How does an antibody grip a site that offers so little side chain to hold? The target is a bacterial SH3 domain-containing protein, and the site is mostly loop: small and branched residues, a pair of histidines and exposed backbone, with an arginine on a nearby strand. Every structure and binding outcome here is computed, not measured.

Target sequence: MQALITTAHHTDYPNPIAFRAGERVSIGHEDDEFPCWVRTLTADGNEGWAPLSLLTLAAEGEALAQQDYTARELDVVVGERVRVERELAGWLWAHNEAGQSGWIPASAIAPVS

Starting antibody Fv: VH: QVQLQESGPGLVKPSETLSLTCTVSGFSVSSSHWHWVRQAPGKGLEWLGVIFIDGTTRYNTPFTSRLTISVDTSKNQFSLKLSSVTAADTAVYYCARQLKSGDLHWGQGTLVTVSS VL: EIVLTQSPDFQSVTPKEKVTITCRASQSVSRFLHWYQQKPDQSPKLLIKHASTLESGIPSRFSGSGSGTDFTLTINSLEAEDAATYYCQQDYTFPFTFGQGTKLEIK

Computed backbone of the complex, before any changes:
Amino acid sequence: MQALITTAHHTDYPNPIAFRAGERVSIGHEDDEFPCWVRTLTADGNEGWAPLSLLTLAAEGEALAQQDYTARELDVVVGERVRVERELAGWLWAHNEAGQSGWIPASAIAPVS
Amino acid sequence: QVQLQESGPGLVKPSETLSLTCTVSGFSVSSSHWHWVRQAPGKGLEWLGVIFIDGTTRYNTPFTSRLTISVDTSKNQFSLKLSSVTAADTAVYYCARQLKSGDLHWGQGTLVTVSS
Amino acid sequence: EIVLTQSPDFQSVTPKEKVTITCRASQSVSRFLHWYQQKPDQSPKLLIKHASTLESGIPSRFSGSGSGTDFTLTINSLEAEDAATYYCQQDYTFPFTFGQGTKLEIK
Repeated sequence: MQALITTAHHTDYPNPIAFRAGERVSIGHEDDEFPCWVRTLTADGNEGWAPLSLLTLAAEGEALAQQDYTARELDVVVGERVRVERELAGWLWAHNEAGQSGWIPASAIAPVS
Repeated sequence: QVQLQESGPGLVKPSETLSLTCTVSGFSVSSSHWHWVRQAPGKGLEWLGVIFIDGTTRYNTPFTSRLTISVDTSKNQFSLKLSSVTAADTAVYYCARQLKSGDLHWGQGTLVTVSS
Repeated sequence: EIVLTQSPDFQSVTPKEKVTITCRASQSVSRFLHWYQQKPDQSPKLLIKHASTLESGIPSRFSGSGSGTDFTLTINSLEAEDAATYYCQQDYTFPFTFGQGTKLEIK
């Protein structure tokens, strides 16, 4: 889906968390409503937010990653066009015209008619 | 290298339509987003609206019923029409190009006086 | 709409001194805040973009800082040609808005 950026976004996170399918992570507790983001600690000591839907819960506070994931965000300015690939819990995985990709808030876009 | 030049009548009567043109040199008018900004004498700056590359527009709330921004690709120009003007619309009007970084490159401005 | 409030509205300053102008946004604009200089009968001239990036050709005595809601323009060692009105502007979201301006005069 093509979309116009109507609210700019800039990330302050220089080292977003990432994990691969099969990786074991530690998680914080979250409301069991769906879909949701969960606080996640990866084995390298990095911490960030990940979609609960990508994790298979194991012991309390532990989960196994079902898919590759990165919390990387995309910097956008008003007037840019992006291709939206998917939405999770108020965030969009988007691609800019320079071929860069990452998460932007759903509030950053207005649909192009 | 890119130059923006505003043009139009310097005097407009109340209740009539203010019409301005921005002539673009050194760049295609169809390849950018274009803005209008104004400044009443002795006052601050006021953003009026934008026309995007795809021809859609966004106007500042007070102007949504009176403002039209359009593009004429054959003349490499974009324009502003503001209907039903009053003395409060007396201002210097600036056209501007939105750069890829998001910030504006401004024209020189043209004064429009609304008076009987 | 995001209101930008500058402080001070007016300042009379001595050459060679440091000048600080602030801009406060009514809600976060992230880094999407710019500073302009305007001299009488001229269009606004971009000084600082994205809070802290000095525009090409602008003297290094100008600097900007801040993010979110609180921003500062600094002129280190004021020169006579810096007498002008200064505006902050946000392009974080529509509508784009400007601060009310800060007029600097030379004592």

HC and LC mark the binder's heavy and light chains, and numbering runs sequentially along each chain. At the start, the LC covers target Thr6 through His10 and Val78, while the HC meets target Leu4, Val78 and Gly79, and HC Asp54 forms a salt bridge with target Arg81. Each variant is built on the best design so far and compared with it.

## LC Phe32Tyr

LC Phe32, in CDR-L1, rests against target Ala8, His9 and His10. What does Phe32Tyr do to binding? It greatly weakens predicted binding, and no reliable pose emerges. Tyrosine adds only a hydroxyl, so the ring's tip may lack room or a polar partner.

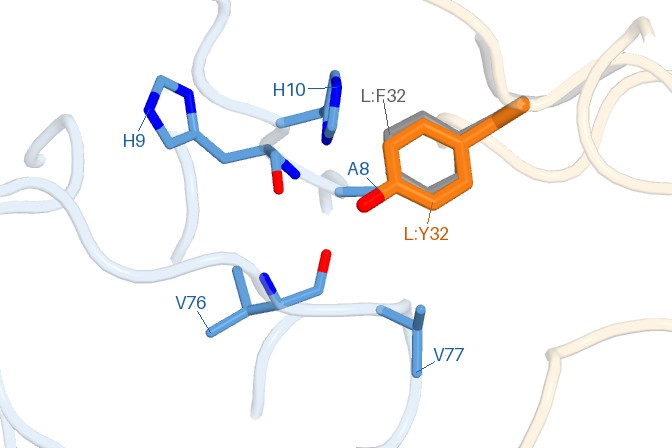
LC Phe32Tyr overlaid on the earlier pose, with the old side chain gray, the new one orange, and target residues including Ala8, His9 and His10 blue. Each close-up shows one of several predicted models, with close polar atoms joined by dashes; the text counts only contacts that most of the models share.

## LC Arg31Lys and Phe94Tyr

LC Arg31 touches target His10, and LC Phe94, in CDR-L3, touches target Thr6 and Val78. What word describes the effect of Arg31Lys with Phe94Tyr? Decline, and the predicted decline is steep. The complex cannot be placed with confidence, and we cannot tell which of these conservative changes is responsible.

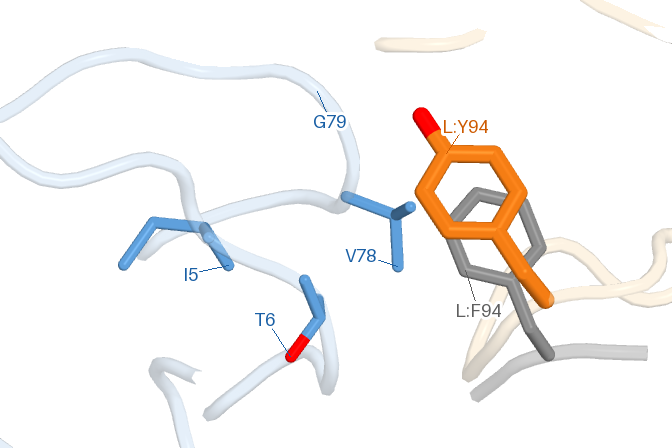
LC Phe94Tyr beside target Ile5, Thr6, Val78 and Gly79.

## LC Phe32Trp and Phe94Trp

Take both LC rings, one by target Ala8 and the other by target Val78. Do Phe32Trp and Phe94Trp give the target a stronger partner? No, a much weaker one is predicted. No convincing pose forms, perhaps because one or both indoles are too bulky.

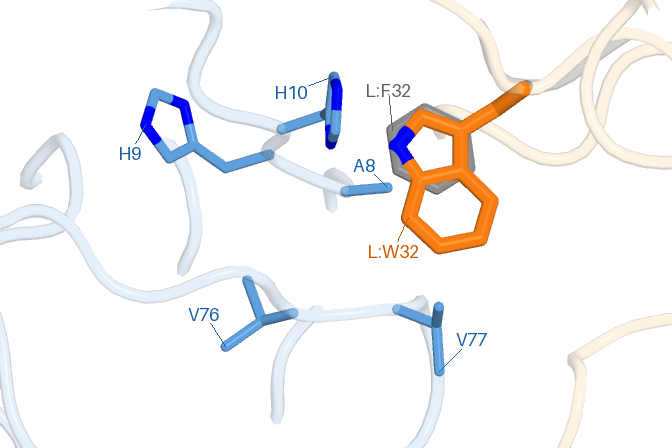
LC Phe32Trp overlaid on the earlier pose, near target Ala8, His9 and His10.

## HC His33Asn

HC His33, in CDR-H1, lies against target Gly79 and hydrogen-bonds to its backbone. Does His33Asn reduce affinity? No, predicted affinity increases, and we carry the change forward. Asparagine keeps the hydrogen bond without the packing. A compact amide may reach this backbone more comfortably than a ring does.

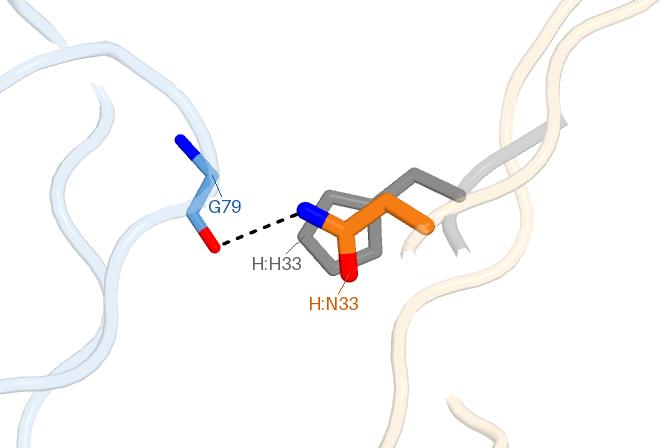
HC His33Asn beside target Gly79.

## LC Phe32Val

Recall that LC Phe32 spans target Ala8, His9 and His10. Does Phe32Val bring a gain in affinity? No, it lowers computed affinity. Valine still meets Ala8 but loses the histidines, which suggests that the ring's reach matters.

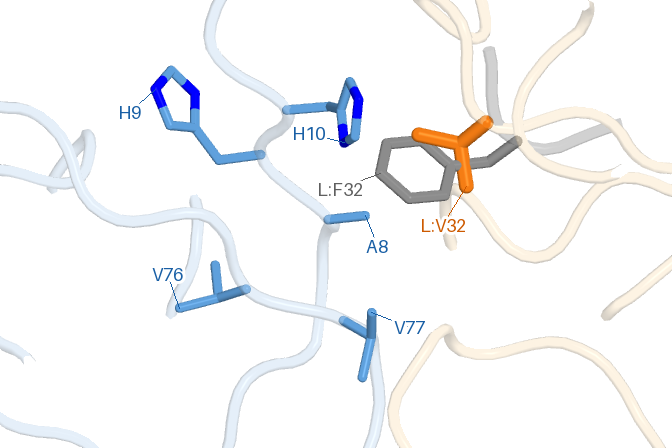
LC Phe32Val with target Ala8, His9 and His10.

## LC Thr93Leu

LC Thr93, in CDR-L3, hydrogen-bonds to the backbone of target Thr6 and to target Thr7, against which it also sits. Which way does Thr93Leu shift affinity? Sharply downward, by prediction. The pose becomes uncertain, plausibly because leucine has no hydroxyl to make those bonds.

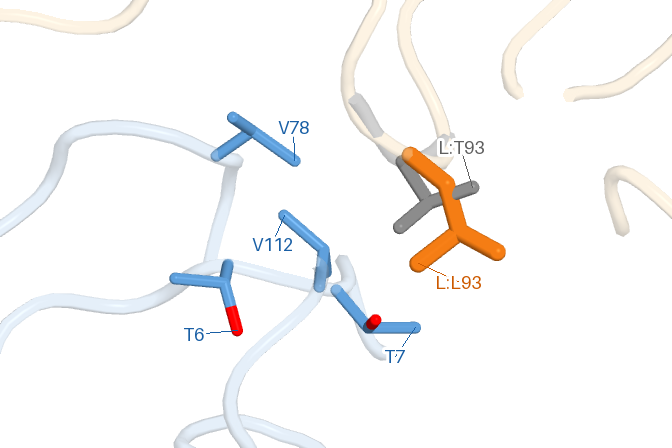
LC Thr93Leu overlaid on the earlier pose, near target Thr6 and Thr7.

## LC Thr93Phe

Suppose a ring replaces that same threonine beside target Thr6 and Thr7. What does LC Thr93Phe do to binding? Modelled binding weakens greatly, with no dependable pose. Extra nonpolar surface apparently cannot stand in for a small hydrogen-bonding side chain.

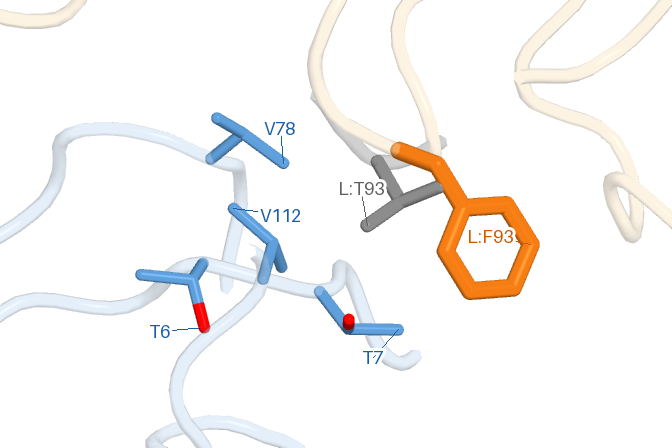
LC Thr93Phe overlaid on the earlier pose, near target Thr6 and Thr7.

## LC Phe32Tyr revisited

With HC Asn33 in place, LC Phe32 still covers target Ala8 through His10. How would you sum up Phe32Tyr now? As a large predicted loss, again without a reliable pose. The hydroxyl seems unwelcome with either residue at HC position 33.

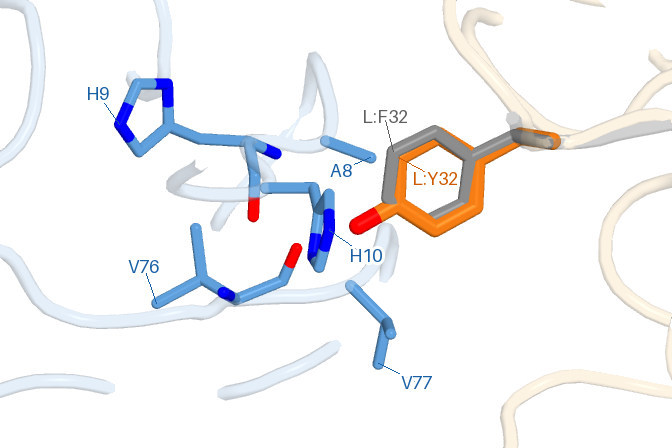
LC Phe32Tyr overlaid on the earlier pose, near target Ala8, His9 and His10.

## HC Asn33Leu

HC Asn33 hydrogen-bonds to the backbone of target Gly79. Does Asn33Leu make a stronger partner? No, the computed partner is far weaker, and its placement is uncertain. Leucine is similar in shape but nonpolar, so this position probably needs the hydrogen bond as well as a modest size.

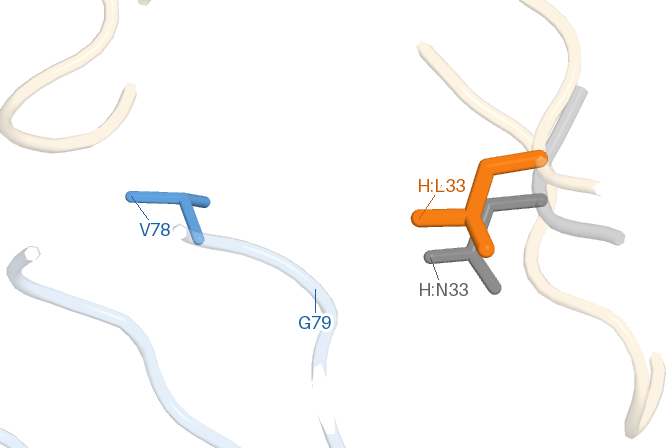
HC Asn33Leu beside target Val78 and Gly79.

## HC Arg58Val

HC Arg58, in CDR-H2, only grazes target Thr6. Does Arg58Val reduce affinity? No, affinity is predicted to rise, and this becomes the best design so far. Valine settles against target Val112, so the gain may come from trading a long, little-used charged side chain for a compact hydrophobic contact.

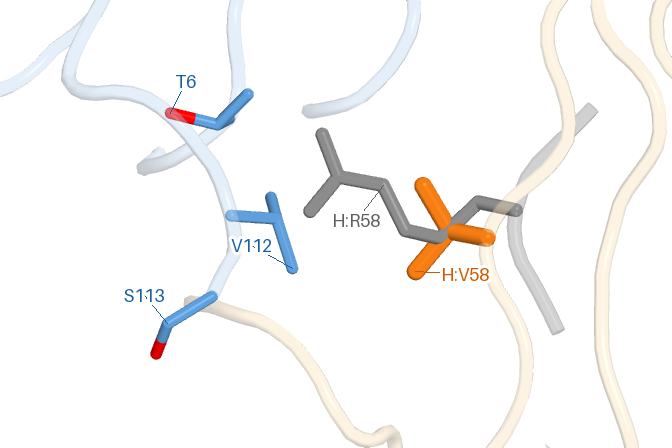
HC Arg58Val with target Thr6, Val112 and Ser113.

## LC Ser30Arg and Phe94Trp

LC Ser30, in CDR-L1, brushes target His10, while LC Phe94 now lies against target Val78 and Val112. Do Ser30Arg and Phe94Trp add affinity? No, predicted affinity falls a long way, and no pose is trustworthy. Both variants containing LC Trp94 fare badly, which hints at crowding, but neither isolates that change.

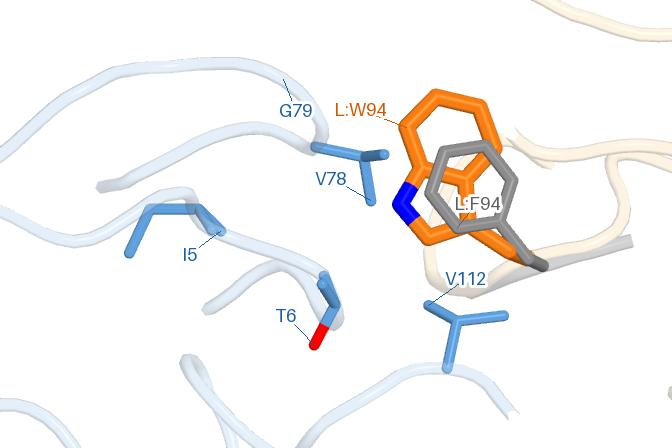
LC Phe94Trp overlaid on the earlier pose, near target Thr6, Val78 and Val112.

## LC Phe94Ser

Now shrink the side chain that meets target Val78 and Val112. Where does LC Phe94Ser send affinity? Far downward in the prediction, with no settled pose. Small, polar serine probably leaves those valines without a hydrophobic partner.

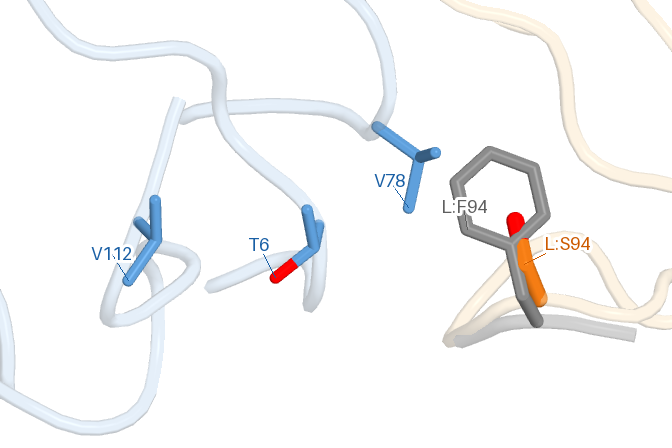
LC Phe94Ser with target Thr6, Val78 and Val112.

## LC Asp91Phe and Thr93Leu

In CDR-L3, LC Asp91 lightly touches target Ala8 and Val78, and LC Thr93 bonds to target Thr6 and Thr7. What do Asp91Phe and Thr93Leu do to binding? They weaken predicted binding severely and leave the pose in doubt. Thr93Leu is already damaging alone, so we learn little about Asp91Phe.

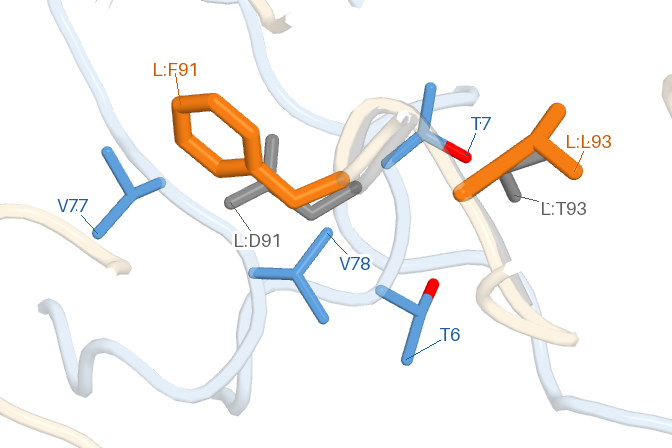
LC Asp91Phe and Thr93Leu with target Thr6, Thr7, Val77 and Val78.

## HC Thr56Pro and LC Phe94Leu

HC Thr56, in CDR-H2, makes no lasting target contact, while LC Phe94 meets target Val78 and Val112. What word fits Thr56Pro with Phe94Leu? Improvement, in predicted binding, and we keep both changes.

LC Leu94 holds on to Val78 but gives up Val112. HC Pro56 just reaches target Arg81, and the backbone of HC Ile53 gains a hydrogen bond to that arginine. Proline may steady the loop in a useful shape, or leucine may fit Val78 better; the pair cannot tell us which deserves the credit.

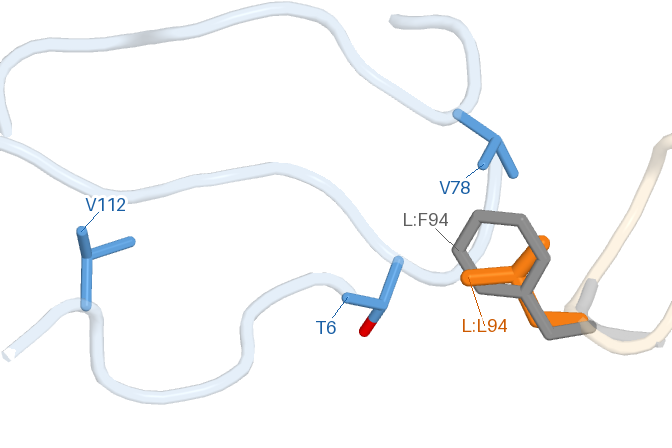
LC Phe94Leu with target Thr6, Val78 and Val112.

## LC Phe32Leu

Return to the ring lying across target Ala8, His9 and His10. Does LC Phe32Leu offer the target a stronger partner? No, a far weaker one is expected. Leucine keeps only a glancing contact with Ala8, suggesting that hydrophobicity cannot replace a flat aromatic face. The contacts do not fully explain why the penalty is larger than valine's.

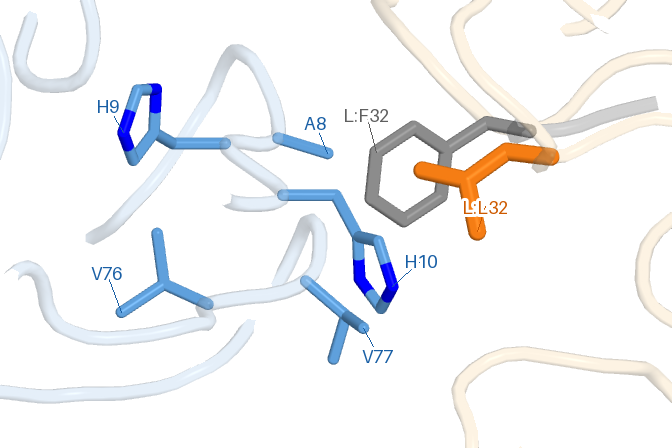
LC Phe32Leu with target Ala8, His9 and His10.

## HC Gln98Leu

HC Gln98, in CDR-H3, hydrogen-bonds to the backbone of target Val78. Does Gln98Leu reduce affinity? Yes, modelled affinity decreases. Leucine finds no consistent contact with the target, so the amide's bond is probably lost with nothing in return.

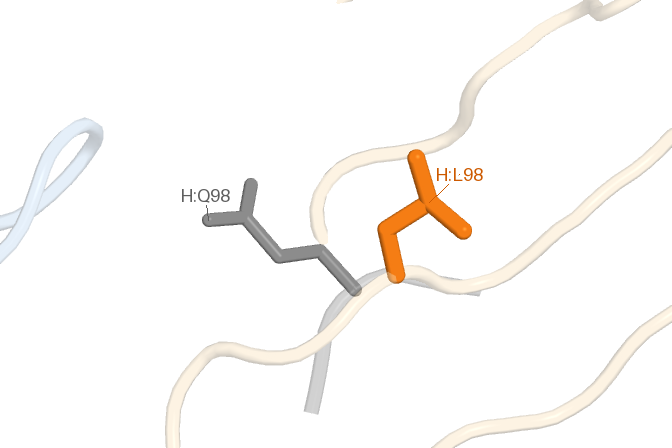
HC Gln98Leu, with the old binder overlaid on the new pose and no target residue close enough to draw.

## HC Gly102Arg

HC Gly102, also in CDR-H3, skims target Val77. Is Gly102Arg a gain in affinity? No, it brings a large predicted loss. Arginine does press against Val77, so the contacts alone do not explain this. Charge beside a nonpolar residue, or the loss of glycine's backbone freedom, may be the cost.

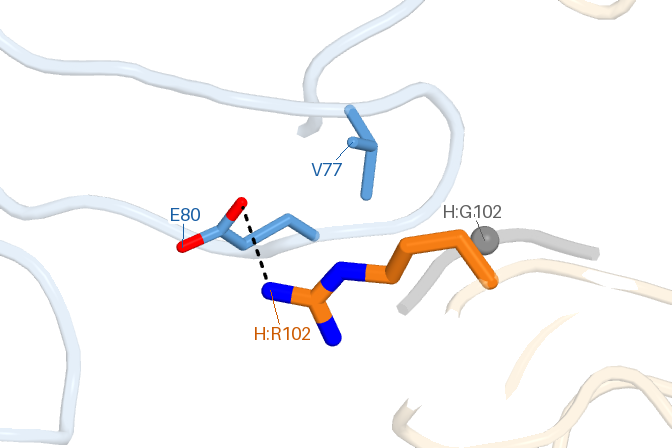
HC Gly102Arg with target Val77 and Glu80.

## What the target wants

The best design overall carries HC His33Asn, Thr56Pro and Arg58Val together with LC Phe94Leu. It is predicted to bind far better than the start, and its interface is modelled with confidence.

Final sequences: VH: QVQLQESGPGLVKPSETLSLTCTVSGFSVSSSNWHWVRQAPGKGLEWLGVIFIDGPTVYNTPFTSRLTISVDTSKNQFSLKLSSVTAADTAVYYCARQLKSGDLHWGQGTLVTVSS VL: EIVLTQSPDFQSVTPKEKVTITCRASQSVSRFLHWYQQKPDQSPKLLIKHASTLESGIPSRFSGSGSGTDFTLTINSLEAEDAATYYCQQDYTLPFTFGQGTKLEIK

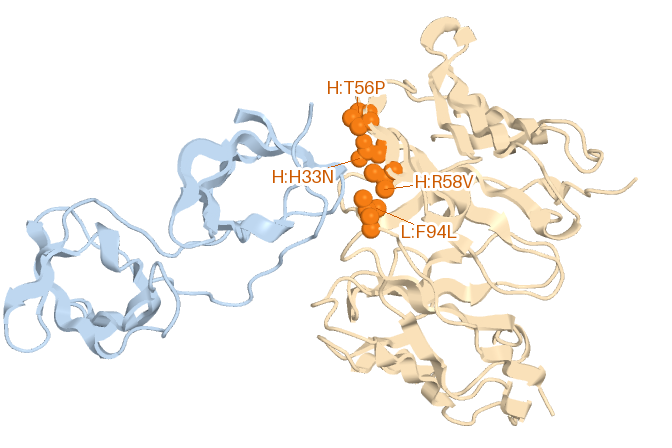
The whole final complex, with the target pale blue, the binder pale orange and the side chains that differ from the start as orange spheres.

So what do the predictions favor? First, polar partners for the target's backbone: HC Asn33 for Gly79, HC Gln98 for Val78, and LC Thr93 for Thr6, with a further bond to Thr7. The binder's own backbone helps too, linking LC Tyr92 to target Ala8 and HC Ile53 to target Arg81.

Second, they favor closely fitted nonpolar side chains. At LC position 32, phenylalanine across target Ala8, His9 and His10 outranks every alternative tried. LC Leu94 and Phe96 cover target Val78, and HC Phe52 covers target Leu4 and Gly79. Valine is preferred to arginine at HC position 58, although its contact with target Val112 does not persist in the final model. HC Pro56 and LC Leu94 are supported only as a pair.

The predictions argue against replacing the hydrogen-bonding side chains at HC 33, HC 98 and LC 93 with hydrophobic ones, extending or removing the ring at LC 32, shrinking LC 94 to serine, or putting arginine at HC 102.